User: What is the target, and where does the binder sit on it?

Advisor: The target is non-histone chromosomal protein 6, from a fungus of uncertain classification. The binder, a nanobody, is modelled against a mostly helical surface with a few adjoining loop residues. All structures and all gains or losses in binding here are computed, with no measurement to confirm them.

User: Here are the sequences, each numbered sequentially along its chain rather than by an antibody scheme.

Target: MPKAASGEKKSRRAAKDKNAPKRPLSAYMFFSKDYRERVKTENADATFGQIGKILGEMWRSMGDDQKAPYDKKAKEDKARYEREKNALKA

Starting nanobody: EVQLVESGGGLVQPGGSLRLSCAASGFTFSDHFMSWVRQAPGKGLEWIGRIYSSGITNYNPSLKSLVTISRDNSKNTLYLQMNSLRAEDTATYYCARDNVLTLAFEYWGQGTTVTVSS

The two are predicted to dock like this:
């Protein structure tokens, strides 16, 4: 997902501001959260890197209809981030 | 058209070994996850294991010591190596294109029959 999350040069300091809204998650990140534990359980001998490889392979194998719920979550989370960012800076 | 064709079945002695093959066509084999499934006479389907597009494998724990799944993406071929075969391994063996998200098998082969008997 391309993003236009931060367009302001003169904002509050970015990293570790406890009042800054959490950065938006991508569609893949939402997918990963849903499947990471299952993939770990099904692949008990896999390394951390292999688990990530499997998740990436699963994501790339998905069709648009299978990705759509995650694309929706990412779009909603970007909107959440923009609202929170704008409220903080307004 | 997706096609999966198993081969290599036949009669084998107890304690013997056998390698089954599955020739795939009609799709980009290297982008897909594959499984082997078997069905003994009069029994339900039993999942044997899965191989991811990278070659990482995941096996039914009850069969893990008896089988090895591999693939050769350059030949569009899936393999099942079976060792120390027993009479209870008599079954029709199927390869399937595996939808790991839904745990459904999207396409199946015709099957190849393995008979373990003296």
């Amino acid at each position: 997902m391309p993003k236009a999350a931060s367009g302001e040069k003169k904002s509050r300091r970015a990293a570790k501001d406890k009042n800054a809204p959490k950065r938006p998650l991508s569609a893949y990140m939402f997918f990963s959260k849903d499947y990471r534990e299952r993939v770990k359980t099904e692949n008990a001998d896999a390394t951390f890197g292999q688990i990530g490889k499997i998740l990436g392979e699963m994501w790339r194998s998905m069709g648009d209809d299978q990705k759509a719920p995650y694309d929706k979550k990412a779009k909603e989370d970007k909107a959440r981030y923009e609202r929170e960012k704008n409220a903080l800076k307004a | 058209e997706v096609q999966l064709v198993e081969s290599g079945g036949g009669l084998v002695q107890p304690g013997g070994s056998l390698r089954l093959s599955c020739a795939a066509s009609g799709f980009t084999f290297s982008d897909h996850f594959m499984s082997w499934v078997r069905q003994a006479p009069g029994k339900g389907l039993e999942w044997i294991g899965r191989i991811y597009s990278s070659g990482i494998t995941n096996y039914n724990p009850s069969l893990k010591s008896l089988v090895t799944i591999s693939r050769d993406n350059s030949k569009n071929t899936l393999y099942l190596q079976m060792n120390s075969l027993r009479a209870e391994d008599t079954a029709t063996y199927y390869c399937a294109r595996d939808n790991v998200l839904t745990l459904a098998f999207e396409y199946w082969g015709q099957g190849t029959t393995v008979t373990v008997s003296s």

What does S54L do in the binder's CDR2?

Advisor: S54L is predicted to diminish binding, so the starting design remains the incumbent, the best so far. Binder S54 rests against target K53 and hydrogen-bonds to target E57 through both backbone and side chain. The mutant has no reliable pose, but leucine lacks a hydroxyl, so losing that side-chain bond is a plausible cause.

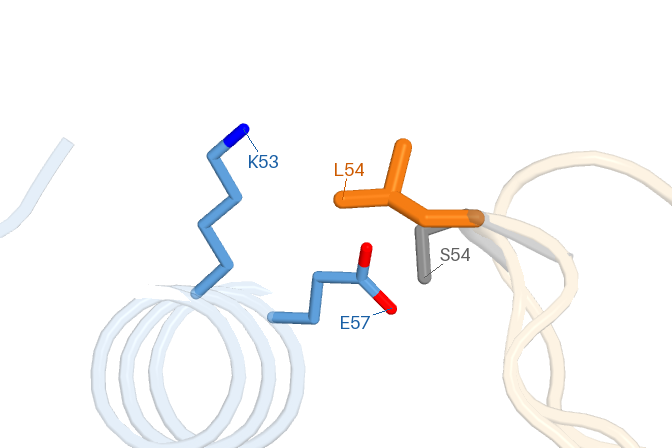
Binder mutation S54L beside target K53 and E57, with the old side chain gray, the new one orange and target residues blue. Throughout, dashed lines are the polar contacts of just the one model drawn; the text goes by what most predictions agree on, which may be fewer bonds.

User: What about L101I in CDR3?

Advisor: L101I is computed to be favorable, and this mutant becomes the incumbent. The leucine lies against target F31, Y35 and M62. Isoleucine keeps M62, meets target M58 and makes a backbone hydrogen bond to target R38, while binder L103 also settles against R38. Moving the side-chain branch nearer the backbone may seat the loop better while keeping it hydrophobic.

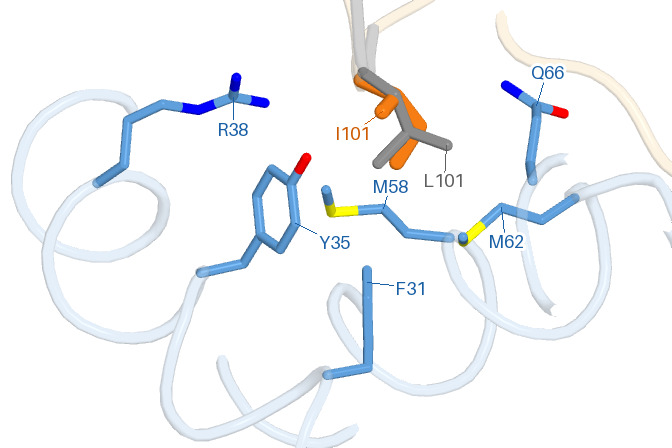
Binder mutation L101I among target F31, Y35, R38, M58, M62 and Q66.

User: With I101 in place, how does S54T fare?

Advisor: S54T is predicted to diminish binding sharply and is dropped. The incumbent's serine bonds to target E57 through backbone and hydroxyl, whereas the mutant cannot be placed with confidence. Threonine retains a hydroxyl, so that group alone is not enough. Since leucine also loses, the position may have little room for anything larger than serine.

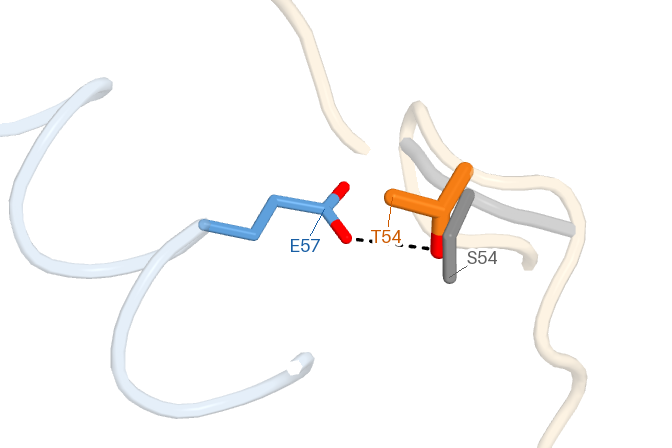
Binder mutation S54T next to target E57.

User: And I56L, further along CDR2?

Advisor: I56L is computed to be unfavorable, leaving the incumbent unchanged. Binder I56 nestles against target Q50, K53 and I54. No dependable pose shows what leucine does there, but the two side chains are isomers, which suggests that shape matters as well as hydrophobicity.

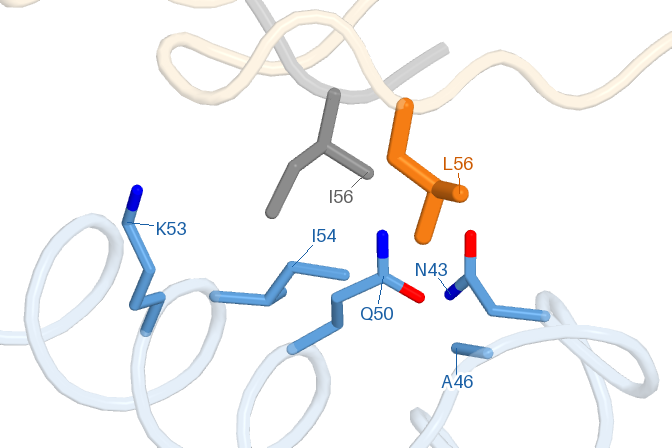
Binder mutation I56L with target N43, A46, Q50, K53 and I54.

User: What happens with I56L+V100F?

Advisor: The pair is predicted to diminish binding greatly, and neither mutation is kept. Besides altering binder I56, it replaces V100, which touches target M58 and makes a backbone hydrogen bond to target R38. The mutant's placement is uncertain. It fares worse than I56L alone, so phenylalanine seems to add a penalty, perhaps through its bulk.

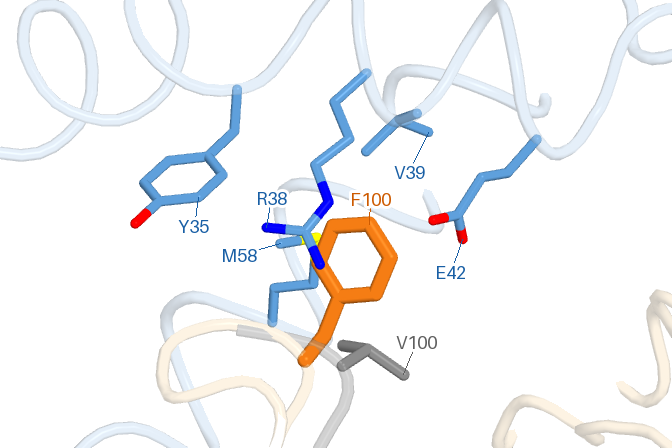
The binder's V100F mutation with target Y35, R38, V39, E42 and M58.

User: How does S53V in CDR2 compare?

Advisor: S53V is predicted to boost binding and joins L101I in the incumbent. Serine and valine both make a backbone hydrogen bond to target E57, but valine also packs against that residue. Glutamate has nonpolar carbons beneath its charged tip, and covering them may explain the gain.

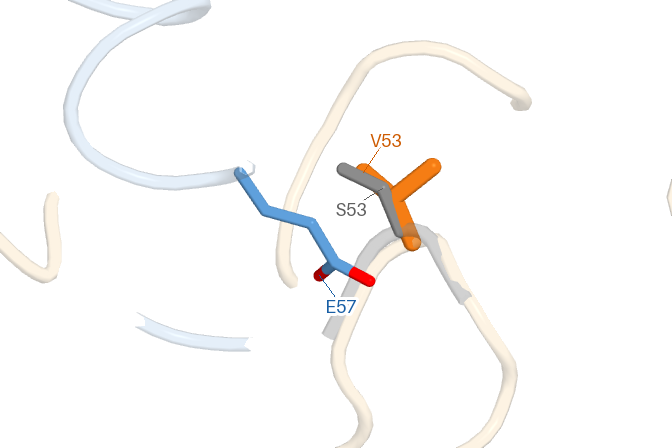
Binder mutation S53V beside target E57.

User: What does V100P do in CDR3?

Advisor: V100P is computed to be strongly unfavorable, so the incumbent keeps valine. Where valine contacts target M58 and bonds through its backbone to target R38, proline only grazes target M58 and S61. Binder F33 also loses target S61, and binder I101 loses M58. Proline restricts the backbone, and in this setting it may draw the loop away from the surface.

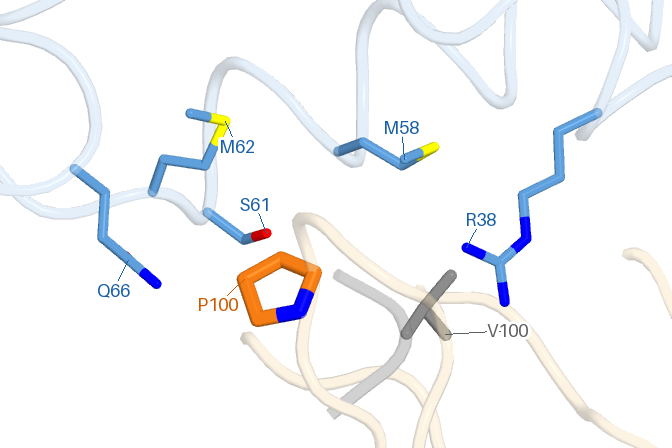
Binder mutation V100P with target R38, M58, S61, M62 and Q66.

User: And F33N in CDR1?

Advisor: F33N is predicted to diminish binding severely and is set aside. The binder's phenylalanine spans target E57, M58 and S61. The mutant yields no trustworthy arrangement, but a small polar amide probably cannot replace the broad surface of that ring.

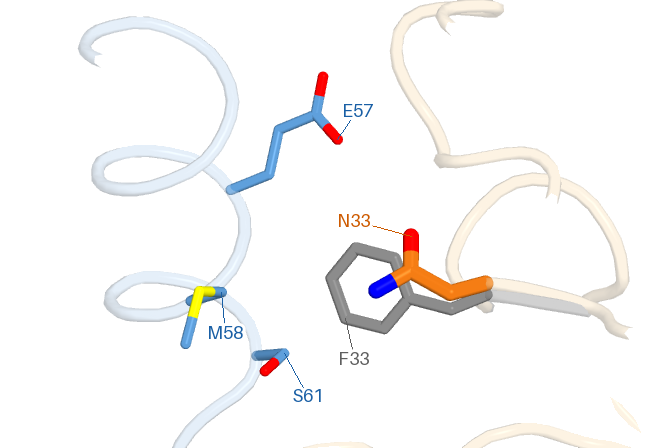
Binder mutation F33N, laid onto the earlier design's pose, with target E57, M58 and S61.

User: What is the outcome for I101A?

Advisor: I101A is computed to be highly unfavorable, and isoleucine stays. Binder I101 packs against target M58 and M62 while its backbone bonds to target R38. The alanine mutant's contacts are unresolved, though a lone methyl group is likely too short to fill the space beside those methionines.

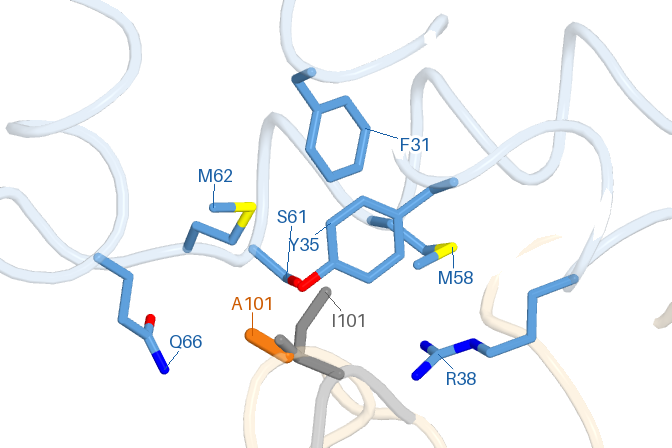
Binder mutation I101A amid target residues including Y35, R38, M58 and M62.

User: How about V100Q+I101R?

Advisor: Together they are predicted to diminish binding heavily, so the incumbent stands. Both original residues contact target M58 and make backbone bonds to target R38, and the mutant has no convincing pose. Polar side chains may suit this methionine-rich patch poorly, and arginine could repel R38, but the effects of the two mutations cannot be separated.

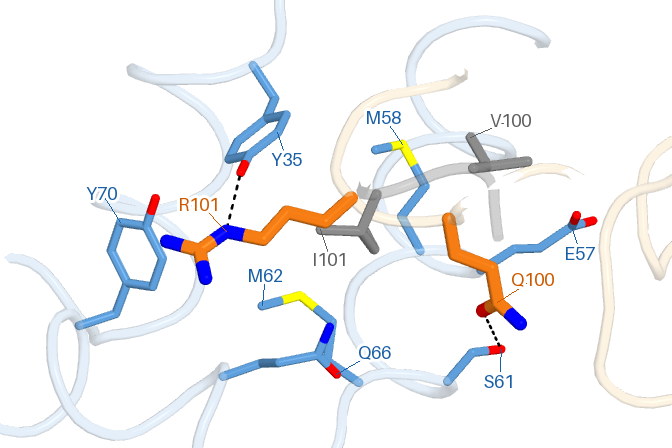
Binder mutations V100Q+I101R with target residues including Y35, E57, M58 and M62.

User: What comes of F33T+V53N?

Advisor: This mutant is computed to be very unfavorable and is not carried forward. It removes the ring lying across target E57, M58 and S61, along with the valine against E57. Its own contacts cannot be assigned reliably. Lost nonpolar packing would fit the F33N result, although neither mutation is isolated here.

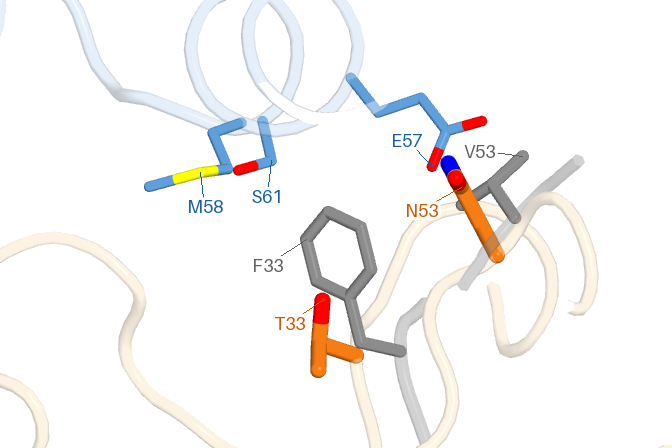
Binder mutations F33T+V53N near target E57, M58 and S61.

User: What about Y52F in CDR2?

Advisor: Y52F is predicted to diminish binding by a wide margin, so tyrosine remains. Binder Y52 hydrogen-bonds to target N43 and leans on target I54. Phenylalanine touches both but cannot make the bond, and binder V53 loses its packing against target E57. As only a hydroxyl is removed, that group appears to help position CDR2.

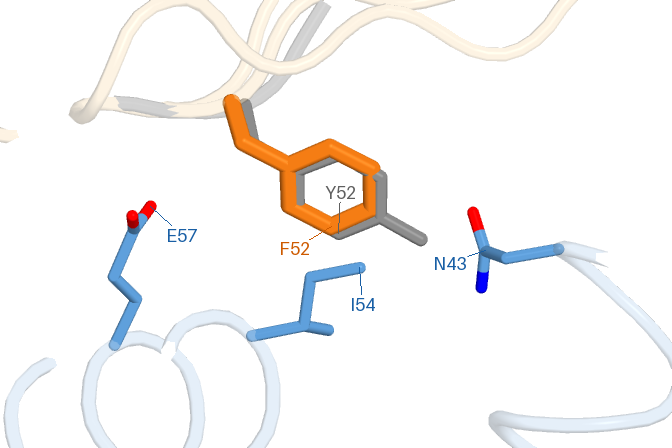
Binder mutation Y52F with target N43, I54 and E57.

User: How does F33W+V100P fare?

Advisor: F33W+V100P is predicted to boost binding greatly, and both mutations enter the incumbent. Compared with phenylalanine, binder W33 keeps target E57 and M58, gives up S61, reaches I54 and adds a hydrogen bond to E57, which its indole NH can donate. Binder P100 retains valine's contact with target M58 and backbone bond to target R38, and also covers S61.

V100P alone is computed to be strongly unfavorable against the same incumbent, so tryptophan changes the result. Perhaps the larger ring shifts the fit enough for proline to sit well. Without F33W alone for comparison, it is unclear whether proline helps or is merely tolerated.

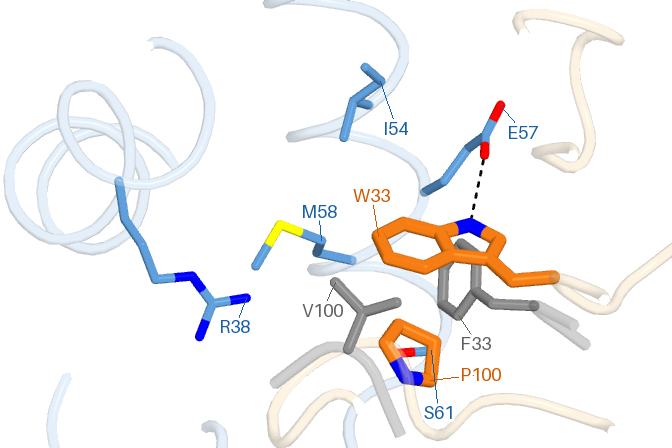
Binder mutations F33W+V100P with target R38, I54, E57, M58 and S61.

User: What does D31R+L103R do on that background?

Advisor: The combination is computed to be unfavorable and is left out. Binder position 31, in CDR1, makes no lasting target contact with either side chain. Binder L103 only brushes target R38 and E42, while arginine there forms a salt bridge with E42 but presses against the likewise positive R38. Binder P100 also loses its bond to R38, and I101 loses the contact it has with target Y35 in the incumbent. Repulsion and a disturbed CDR3 may outweigh the salt bridge, though D31R could contribute.

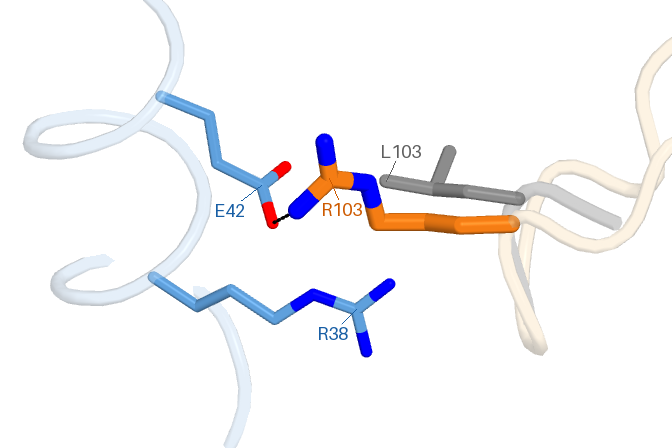
The binder's L103R mutation beside target R38 and E42.

User: And Y52W+V53K?

Advisor: These mutations are predicted to diminish binding steeply, and the incumbent holds. Tryptophan at binder position 52 gives up tyrosine's bond to target N43 and lies against target I54, E57 and M58. The lysine keeps valine's contacts with E57 and adds a hydrogen bond to target S61. Binder W33 trades target I54 for S61, and binder L103 gains target R38, but P100 comes away from M58 and S61. The new ring may compete for W33's space, although either mutation could drive the loss.

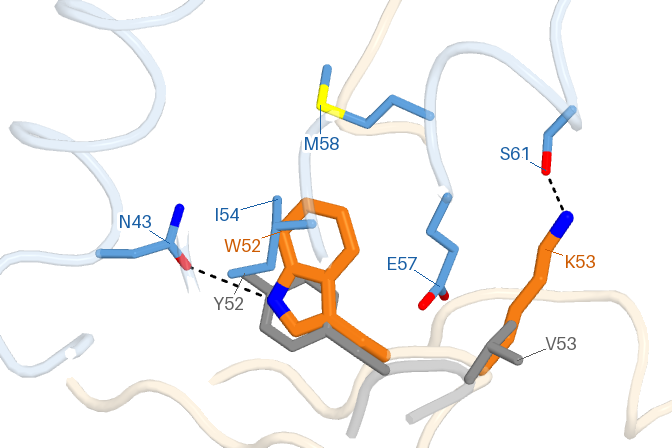
Binder mutations Y52W+V53K with target N43, I54, E57, M58 and S61.

User: How does I101T compare?

Advisor: I101T is computed to be unfavorable, so isoleucine is retained. Binder I101 contacts target Y35, M58 and M62. Threonine keeps only M62 and the backbone bond to target R38, while neighboring P100 loses its own bond to R38. Threonine branches like isoleucine but is smaller and more polar, suggesting that the position needs hydrophobic volume as well as shape.

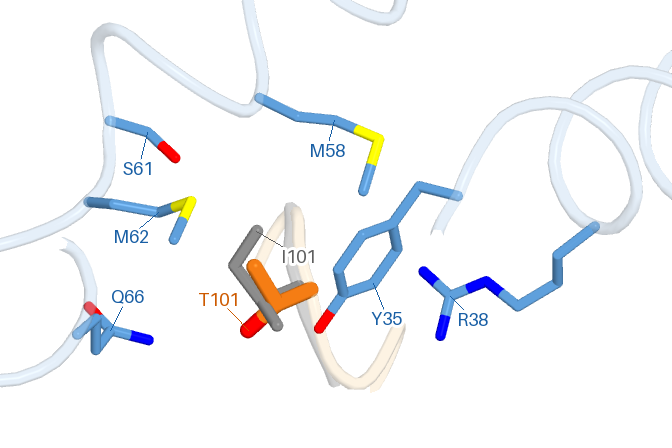
Binder mutation I101T with target Y35, R38, M58, S61, M62 and Q66.

User: Which design ranks highest overall?

Advisor: The mutant carrying F33W+S53V+V100P+L101I does. It is predicted to bind far better than the start, and its interface is modelled with confidence.

Its sequence is: EVQLVESGGGLVQPGGSLRLSCAASGFTFSDHWMSWVRQAPGKGLEWIGRIYVSGITNYNPSLKSLVTISRDNSKNTLYLQMNSLRAEDTATYYCARDNPITLAFEYWGQGTTVTVSS

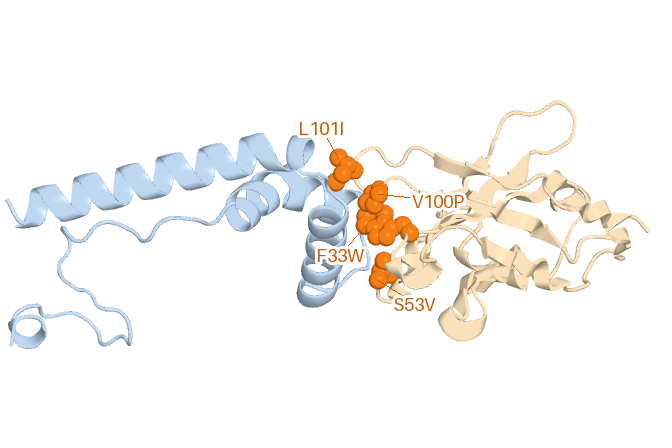
The whole final complex, with the target pale blue, the binder pale orange and the side chains that differ from the start as orange spheres.

User: What does this target want from a binder?

Advisor: The predictions favor closely fitted nonpolar side chains over target Y35, I54, M58 and M62, with hydrogen bonds to target R38, N43 and E57. On the binder, that means isoleucine at 101 and tryptophan at 33, with proline at 100 supported only alongside that tryptophan. In CDR2 they favor tyrosine with its hydroxyl at 52, a compact hydrophobic valine at 53, a small hydrogen-bonding serine at 54 and isoleucine at 56. Binder N58 also bonds to target N43 and the backbone of E42, and framework K64 forms a salt bridge with target D45, though no mutant tests either.

The predictions argue against small or polar replacements at binder positions 33 and 101, larger residues at 54, and losing the hydroxyl at 52. More tentatively, since the evidence comes from paired mutations, they disfavor bulkier rings at 52 or 100 and positive charge beside target R38.